# Antibody mutations at a helical site on a ComFB family protein

A phenylalanine sat among mostly charged and polar neighbors at this largely helical site. The target was a late competence development ComFB family protein from Acidithiobacillus sp., possibly a single domain of it, and the binder was an antibody Fv. All structures and binding effects were computed, and none was measured experimentally.

Target sequence: MGRPINLFESLVEDVLRQFTDDEEEFCDAMAMALNGIQPHYYCRPETISMMNAAEAEMEDCRFQAEESAKKALTYVRHYPKPQKL

Starting Fv: VH: DVQLQESGPSLVKPSQTLSLTCSVTGDSVTSDAWSWIRKFPGNRLEYMGYVYPSGFYFYNPSLKSRISITRDTSKNQYYLDLNSVTTEDTATYYCANEKNGYWGQGTLVTVSA VL: DIVLTQSPATLSVTPGNSVSLSCRASQSVLDWLHWYQQKSHESPRLLIKFASTLQSGIPSRFSGSGSGTDFTLSINSVETEDFGMYFCQQVLSSNSTFGGGTKLEIK

This is the structural model for those sequences.
């Protein structure tokens, strides 16, 4: 088995790719959105398929990802570029 | 250029399943979110649901037990199945790509005995 | 559900005049509100995304403003091709919703 994967990485990416083609904006919003969500790790890819097919509880995860991603994108657009290092 | 085209029956009997196809050209059904939206007589629009590139989806709660949205990547198509239809499901059905604001032409489906 | 209330239901205008269409959300949708135009026997056409961003290919006489719960679509110097239905859509929630529409018609 490889490293655990955070479920929210693919969910947040899916949302952001619908609303931005700017790679800097995407990266900044992705980081902010993921930092704003409690991570949900799994090790097996088939776990996602099973969760997606059956469960009302995945609705909450999708809602969280969508809300966090859209809030992050709004923030990044109004405050371009984090201060830098 | 992305183009979307709905196809399927224009008449469905009550209690049957309404099945529609959206054919996509100019983009992959796995690279964007794809949705179904319907317009009732009287100009009321209803968002039915969507599927993300990863396969995750959302269905309108009012349709949740009756709706399924699926994809076929080899044909570059996605589908709507709406079970147990009634005359209240009579509407013009649109497939759409929300990222770019592209909508299909729309297909009128009448549910009548 | 987030309810979007559009007003007025019908707006009669003489071409050349300017108009404003209102969309009010039952709770904040930030700037995640889009505006569509739909003419008879046509598909909806995206005009404004994110409350104020003009979609590519849309005439500059269209503009959008607002955030949170109160949104306005403005059309400066209405042209004859502008008559039809206008809908707002919120896309903040996964359960996306549309307003009831405003019909723009010739006076």
């Amino acid at each position: 088995m490889g490293r655990p994967i955070n479920l929210f990485e693919s969910l947040v990416e899916d949302v952001l790719r619908q609303f931005t083609d700017d790679e800097e904006e995407f990266c900044d919003a992705m980081a902010m959105a993921l930092n704003g969500i409690q991570p949900h790790y799994y090790c097996r890819p088939e776990t996602i398929s099973m969760m997606n097919a059956a469960e009302a509880e995945m609705e909450d995860c999708r809602f969280q990802a969508e809300e966090s991603a859209k809030k992050a994108l709004t923030y990044v657009r109004h405050y371009p570029k984090p201060q830098k290092l | 250029d992305v183009q979307l085209q709905e196809s399927g029956p224009s008449l469905v009997k009550p209690s049957q399943t309404l099945s529609l196809t959206c054919s996509v050209t100019g983009d992959s059904v796995t690279s964007d979110a794809w949705s179904w939206i319907r317009k009732f007589p009287g100009n009321r629009l209803e968002y039915m649901g969507y599927v993300y590139p990863s396969g995750f989806y959302f269905y309108n709660p009012s349709l949740k037990s009756r709706i399924s949205i699926t994809r076929d990547t080899s044909k570059n198509q996605y589908y709507l199945d709406l079970n147990s239809v009634t005359t209240e499901d009579t509407a013009t059905y649109y497939c759409a790509n929300e990222k770019n604001g592209y909508w299909g032409q729309g297909t009128l489906v009448t549910v009548s005995a | 559900d987030i309810v979007l209330t559009q007003s007025p239901a019908t707006l009669s205008v003489t071409p050349g005049n300017s108009v404003s269409l209102s969309c009010r959300a039952s709770q904040s949708v930030l700037d995640w509100l889009h505006w569509y135009q739909q003419k008879s026997h046509e598909s909806p056409r995206l005009l404004i995304k994110f409350a104020s961003t003009l979609q590519s290919g849309i005439p500059s006489r269209f503009s959008g403003s607002g955030s949170g719960t109160d949104f306005t679509l403005s059309i400066n110097s209405v042209e004859t091709e502008d008559f039809g239905m206008y809908f707002c859509q919120q896309v903040l929630s996964s359960n996306s919703t549309f307003g009831g529409g405003t019909k723009l018609e010739i006076k």

Numbering ran sequentially along each chain, rather than by an antibody scheme. HC and LC mark the binder's heavy and light chains; residues with neither label belong to the target. Each candidate was made from, and compared with, the baseline, meaning the best design up to that point.

Initially, HC CDR2 reached Asp14, Arg62, Glu66 and a hydrophobic patch around Leu11, while HC Lys99 paired with Asp21. The light chain covered Phe19 and the helix from Lys70 to Arg77.

## HC Val54 and LC Phe31

Valine in place of HC Ser54, with phenylalanine in place of LC Asp31, was strongly disfavored by the calculation. The serine had hydrogen-bonded to Asp14 through both side chain and backbone, and the aspartate to Thr74. Neither replacement had a polar side chain, but the complex could not be modelled reliably, leaving the cause uncertain.

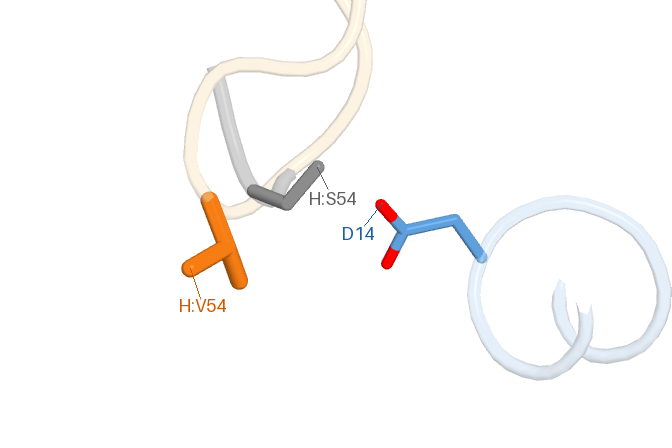
Valine in place of HC Ser54 near Asp14, overlaid on the earlier pose, with the old side chain gray, the new one orange and target residues blue. Here and below, any dashes link polar atoms that lie close in one sampled model; the description keeps to bonds found in a majority of the models.

## HC Thr32 and HC Lys54

With threonine in place of HC Asp32 and lysine in place of HC Ser54, the candidate was more likely to bind, by the model. The threonine hydrogen-bonded to Gln18, which the aspartate had only grazed. The lysine kept the backbone bond to Asp14, lay against that residue and formed a salt bridge with Glu13, plausibly suiting this acidic stretch. Both mutations entered the baseline.

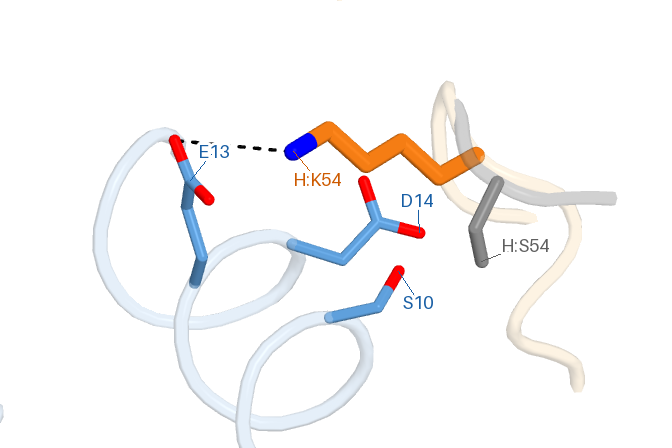
Lysine in place of HC Ser54, with Ser10, Glu13 and Asp14.

## LC Phe32 and LC Thr91

Phenylalanine in place of LC Trp32 and threonine in place of LC Val91 left predicted binding about the same. The smaller ring still met Phe19 and Lys70, but lost Leu73 and the hydrogen bonds to Thr74 and the Lys70 backbone. The threonine preserved valine's backbone bond to Lys70. New contacts elsewhere, including HC Phe58 against Arg62 and Glu66, may have compensated. The baseline stood.

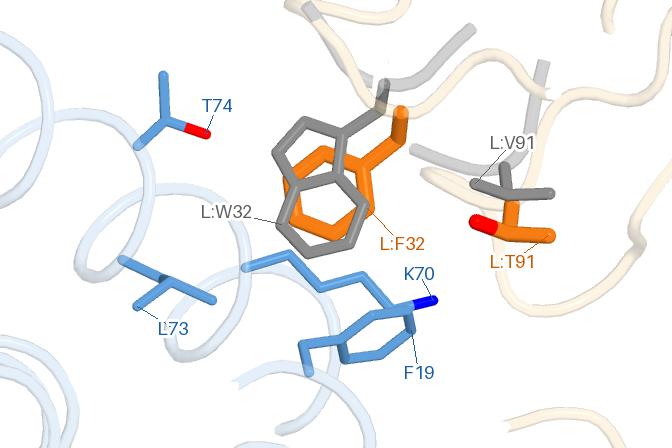
Phenylalanine in place of LC Trp32 and threonine in place of LC Val91, with Phe19, Lys70, Leu73 and Thr74.

## HC Arg31 and HC Leu56

Arginine in place of HC Ser31, plus leucine in place of HC Phe56, was neither favored nor disfavored by the calculation. Like the serine, the arginine only brushed Gln18. The leucine retained the ring's contacts with Leu11 and Arg62, and added packing and a backbone bond at Asp14. A smaller hydrophobic group seemed adequate here, but neither mutation was kept.

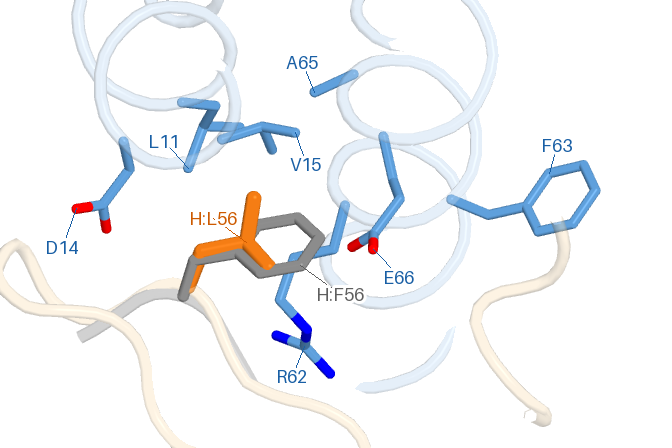
Leucine in place of HC Phe56, with target residues including Leu11, Asp14 and Arg62.

## HC Met57 and LC Asp94

Methionine in place of HC Tyr57 and aspartate in place of LC Ser94 made binding much less likely, by the model. The tyrosine had hydrogen-bonded to Glu55 and rested on Arg62; the serine had touched Phe63 and bonded to Glu66. A carboxylate beside Glu66 could have been repulsive, although no dependable pose emerged to test that idea.

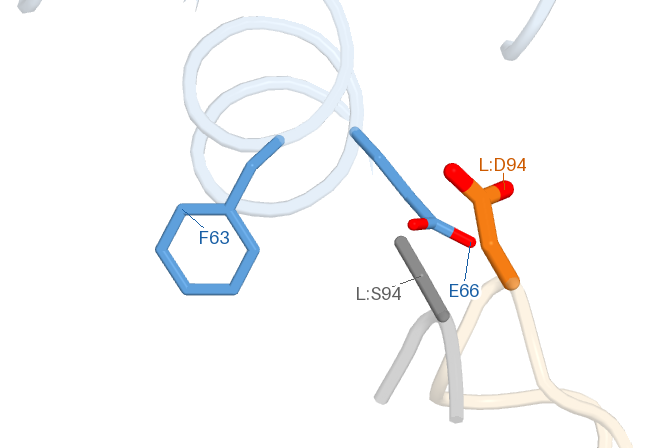
Aspartate in place of LC Ser94, with Phe63 and Glu66.

## LC Asp30 and LC Phe31

Aspartate in place of LC Leu30, together with phenylalanine in place of LC Asp31, was strongly favored by the calculation. The leucine had lain against Lys71 and Thr74, whereas the new aspartate met Thr74 and hydrogen-bonded to His78. The phenylalanine traded a hydrogen bond to Thr74 for packing across Thr74, Arg77 and His78, and LC Phe50 also settled against Arg77.

Aromatic rings pair well with arginine and histidine, so the combination probably matched this end of the helix better. Both mutations were carried forward.

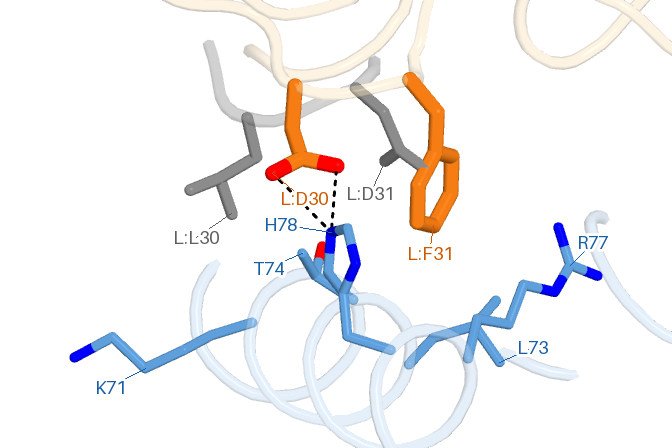
Aspartate in place of LC Leu30 and phenylalanine in place of LC Asp31, with Lys71, Leu73, Thr74, Arg77 and His78.

## HC Val32 and LC Ile50

Given valine in place of HC Thr32 and isoleucine in place of LC Phe50, the Fv was far less likely to bind, by the model. Valine, lacking a hydroxyl, could not keep the bond to Gln18. Isoleucine still touched Phe19 but no longer Arg77, perhaps for want of a flat ring. LC Asp30 also lost hold of His78.

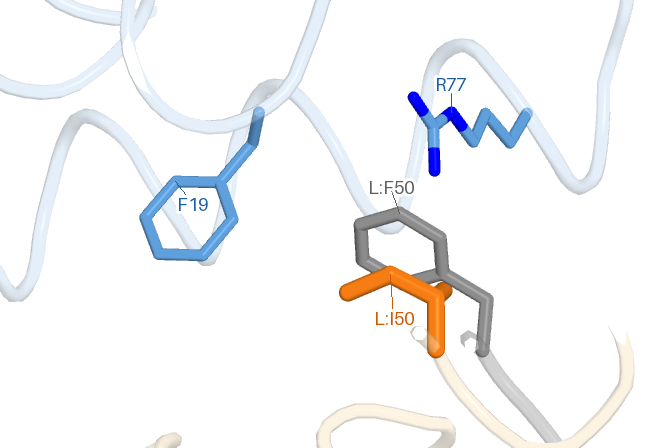
Isoleucine in place of LC Phe50, with Phe19 and Arg77.

## HC His57 and LC Leu32

Histidine in place of HC Tyr57, paired with leucine in place of LC Trp32, was heavily disfavored by the calculation. The shorter histidine gave up tyrosine's bonds to Glu55 and Arg62 and merely skimmed Glu55 and Glu59. The leucine sat against Lys70, Lys71 and Thr74, without tryptophan's reach to Phe19 and Leu73 or its Thr74 hydrogen bond. Either loss could have mattered.

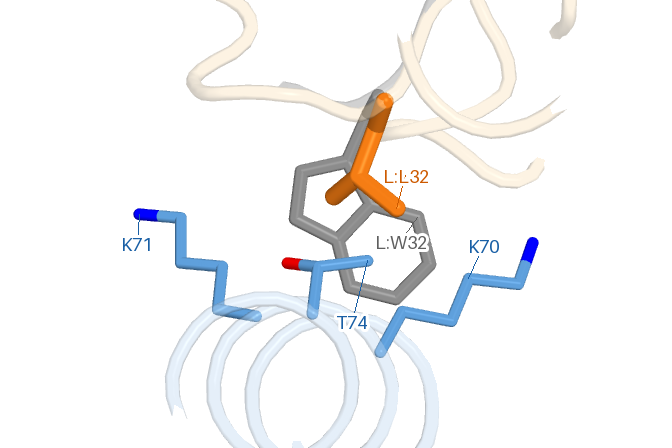
Leucine in place of LC Trp32, with Lys70, Lys71 and Thr74 and the old binder overlaid on the new pose.

## HC Val52 and HC Trp57

Valine in place of HC Tyr52 and tryptophan in place of HC Tyr57 gave a candidate less likely to bind, by the model. HC Tyr52 had spanned Asp14, Val15, Gln18 and Glu66, hydrogen-bonding to the last; valine reached only Asp14. Tryptophan kept the backbone bond to Arg62 but lost the packing there and the Glu55 bond. HC Thr32 and HC Ala33 also lost their bonds to Gln18.

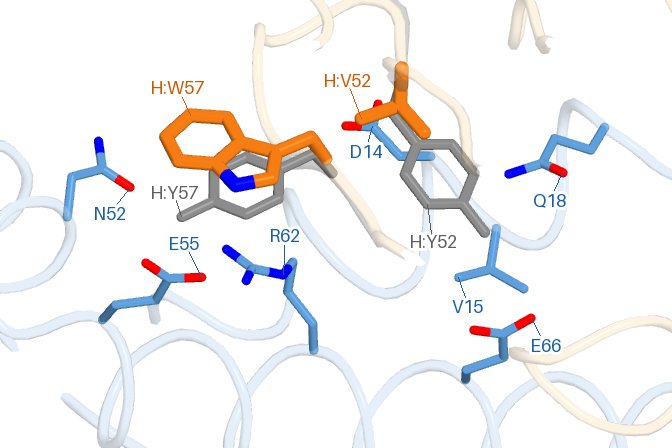
Valine in place of HC Tyr52 and tryptophan in place of HC Tyr57, with target residues including Asp14, Glu55, Arg62 and Glu66.

## HC Leu52 and LC Val31

Leucine in place of HC Tyr52, with valine in place of LC Phe31, was sharply disfavored by the calculation. The leucine covered Asp14 and Gln18 but lost Val15 and Glu66. The valine, apparently too short for the surface formed by Thr74, Arg77 and His78, made no lasting contact, and neighboring LC Asp30 slipped off Thr74.

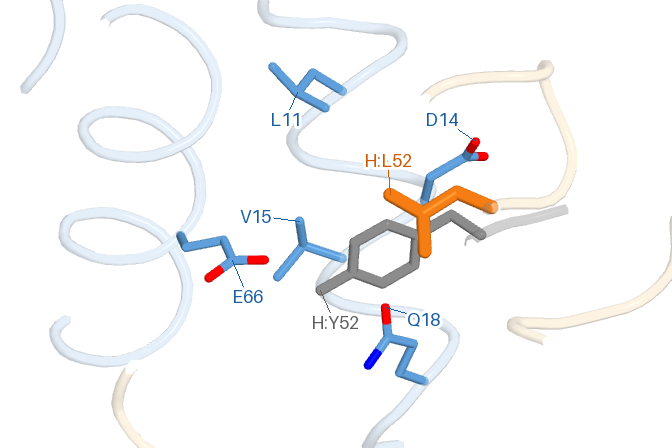
Leucine in place of HC Tyr52, with Leu11, Asp14, Val15, Gln18 and Glu66.

## HC Pro52 and LC Asn93

Proline in place of HC Tyr52 and asparagine in place of LC Ser93 left the Fv much less likely to bind, by the model. Of tyrosine's partners, proline retained only Asp14, while the asparagine stayed as peripheral as the serine. The bonds from HC Thr32 and HC Ala33 to Gln18 disappeared, possibly because a proline directly before HC Pro53 constrained the loop.

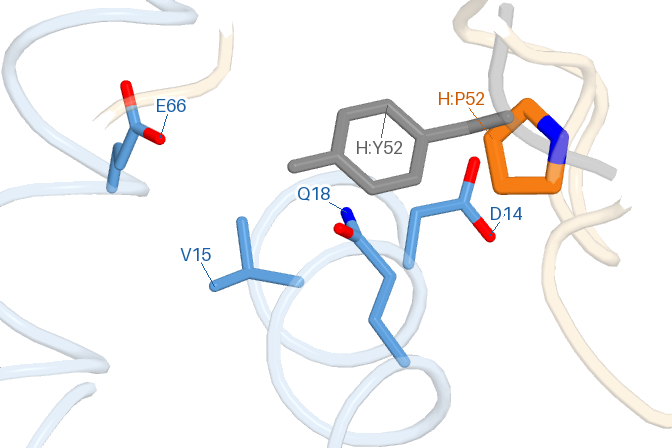
Proline in place of HC Tyr52, with Asp14, Val15, Gln18 and Glu66.

## HC Leu56 and LC Thr30

Leucine in place of HC Phe56, this time with threonine in place of LC Asp30, was strongly disfavored by the calculation. The ring had touched Leu7, Ser10, Leu11 and Arg62; leucine held only Leu11. Threonine stayed on Thr74 but lost His78. Leucine's earlier tolerance cast suspicion on the threonine, although the baseline had since changed and leucine now made poorer contact.

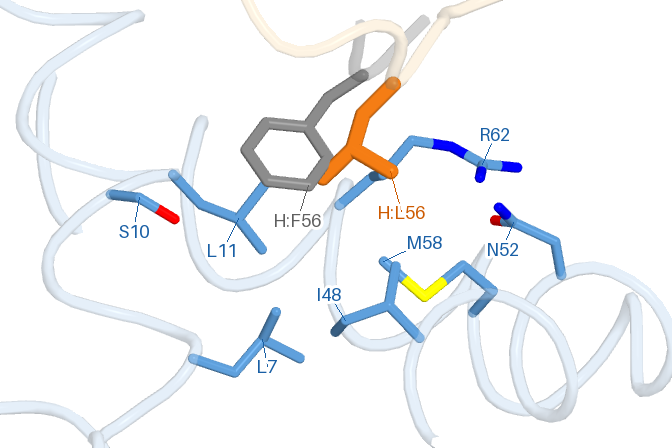
Leucine in place of HC Phe56, with target residues including Leu7, Ser10, Leu11 and Arg62.

## HC Glu57 and LC Tyr32

With glutamate in place of HC Tyr57 and tyrosine in place of LC Trp32, binding became far less likely, by the model. No trustworthy pose was obtained. Glutamate would have brought negative charge toward Glu55, formerly a hydrogen-bond partner, and tyrosine offered a smaller ring between Phe19 and Leu73, but both explanations remained conjecture.

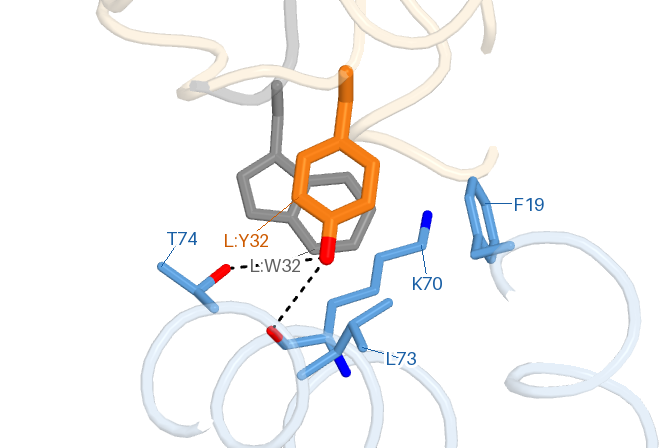
Tyrosine in place of LC Trp32, with Phe19, Lys70, Leu73 and Thr74.

## HC Ser54 and LC Asp31

Serine in place of HC Lys54 and aspartate in place of LC Phe31, both starting residues, were together disfavored by the calculation. The serine hydrogen-bonded to Asp14, but lysine's salt bridges to Glu13 and Asp14 were gone. The aspartate neither replaced the ring's packing nor recovered its original Thr74 bond, and LC Asp30 lost Thr74 too.

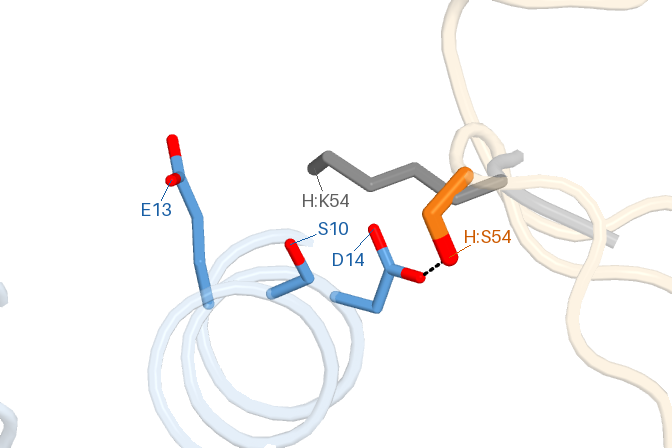
Serine in place of HC Lys54, with Ser10, Glu13 and Asp14.

## HC Phe52 and LC Tyr50

Phenylalanine in place of HC Tyr52, alongside tyrosine in place of LC Phe50, was much less likely to bind, by the model. Without its hydroxyl, the HC ring kept Asp14 and Val15 but lost Gln18 and Glu66. The LC tyrosine stayed on Phe19 and bonded to its backbone, yet left Arg77. The new hydrogen bond apparently did not offset these losses.

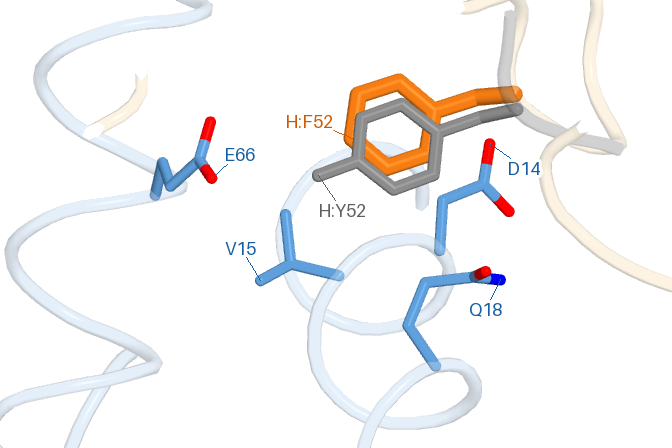
Phenylalanine in place of HC Tyr52, with Asp14, Val15, Gln18 and Glu66.

## HC Gln32 and LC Tyr32

Glutamine in place of HC Thr32 and tyrosine in place of LC Trp32 were heavily disfavored by the calculation. The longer glutamine lost the Gln18 bond and found no stable partner. Tyrosine touched Phe19 and bonded to Thr74 and the Lys70 backbone, but no longer packed against Lys70 or Leu73, suggesting that polar bonds were a poor substitute for coverage. LC Phe50 also parted from Arg77.

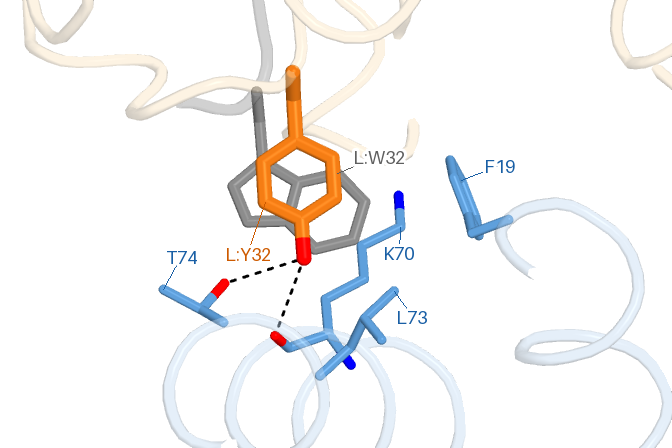
Tyrosine in place of LC Trp32, with Phe19, Lys70, Leu73 and Thr74.

## HC Leu52 and HC Val54

Leucine in place of HC Tyr52, combined with valine in place of HC Lys54, was favored by the calculation. The leucine touched only Asp14, and the valine kept only the backbone bond to it, so the tyrosine's Glu66 bond and the lysine's salt bridges were lost. HC Tyr57 also gave up its Glu55 bond and Arg62 packing.

The gains lay nearby: HC Gly55 bonded to Asn52 through its backbone, HC Phe56 reached Ile48, and HC Tyr50 met Arg62. The smaller side chains may have let the loop reseat. Each had appeared in a disfavored candidate, so their effect seemed to depend on context. This pair joined the baseline.

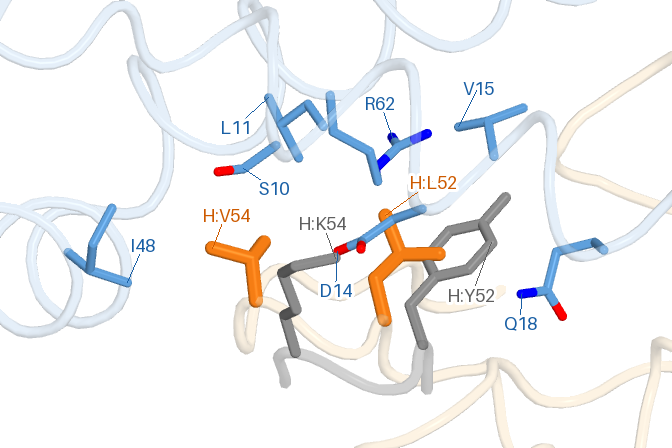
Leucine in place of HC Tyr52 and valine in place of HC Lys54, with target residues including Asp14, Ile48 and Arg62.

## HC Val53 and LC Phe32

Valine in place of HC Pro53, with phenylalanine in place of LC Trp32, made the candidate far less likely to bind, by the model. The proline had rested on Asp14, and the tryptophan had bridged Phe19 and the Lys70 helix. The prediction settled on no reliable pose. Since LC Phe32 had once been tolerated, losing proline's rigidity was a plausible but unproven cause.

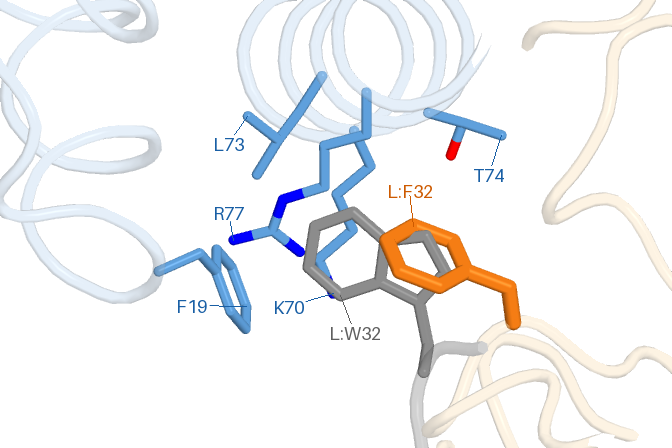
Phenylalanine in place of LC Trp32, with Phe19, Lys70, Leu73, Thr74 and Arg77.

## The resulting Fv

The best design carried HC Thr32, HC Leu52, HC Val54, LC Asp30 and LC Phe31. Its interface was predicted with confidence, and the calculation strongly favored it over the starting Fv.

Final Fv: VH: DVQLQESGPSLVKPSQTLSLTCSVTGDSVTSTAWSWIRKFPGNRLEYMGYVLPVGFYFYNPSLKSRISITRDTSKNQYYLDLNSVTTEDTATYYCANEKNGYWGQGTLVTVSA VL: DIVLTQSPATLSVTPGNSVSLSCRASQSVDFWLHWYQQKSHESPRLLIKFASTLQSGIPSRFSGSGSGTDFTLSINSVETEDFGMYFCQQVLSSNSTFGGGTKLEIK

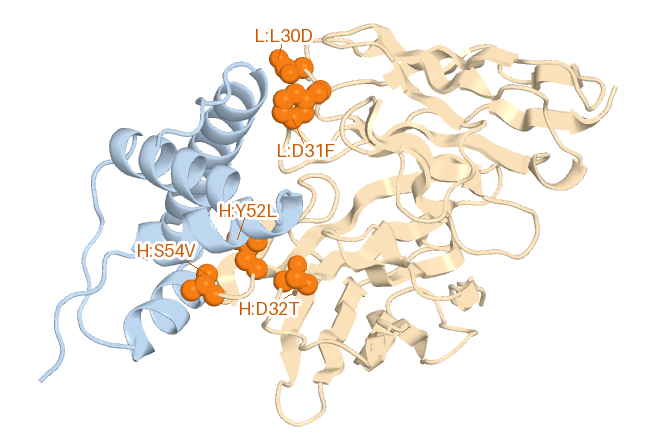
The whole final complex, with the target pale blue, the binder pale orange and side chains differing from the start as orange spheres.

## What the predictions favored

On the light chain, the predictions favored broad rings: LC Phe31 across Thr74, Arg77 and His78; LC Trp32 against Phe19, Lys70 and Leu73; and LC Phe50 between Phe19 and Arg77. LC Asp30 supplied a polar partner for His78.

On the heavy chain, the preferred design placed hydrophobic HC Phe56 among Leu7, Leu11, Ile48, Met51 and Met58, with HC Tyr57 beside Asn52, Glu55 and Arg62. Compact, nonpolar HC Leu52, HC Pro53 and HC Val54 lined Asp14. HC Thr32 was retained, though its Gln18 bond was not evident in the final model.

Polar groups completed the interface. HC Lys99 paired with Asp21, HC Lys64 with Glu55 and Glu59, and HC Tyr50 and LC Ser94 bonded to Glu66. These lysines and HC Tyr50 were never varied.

The predictions argued against aliphatic replacements for the LC rings, acidic groups facing Glu55 or Glu66, and replacing HC Tyr57 or HC Pro53. Because mutations always came in pairs, these preferences were most credible as combinations.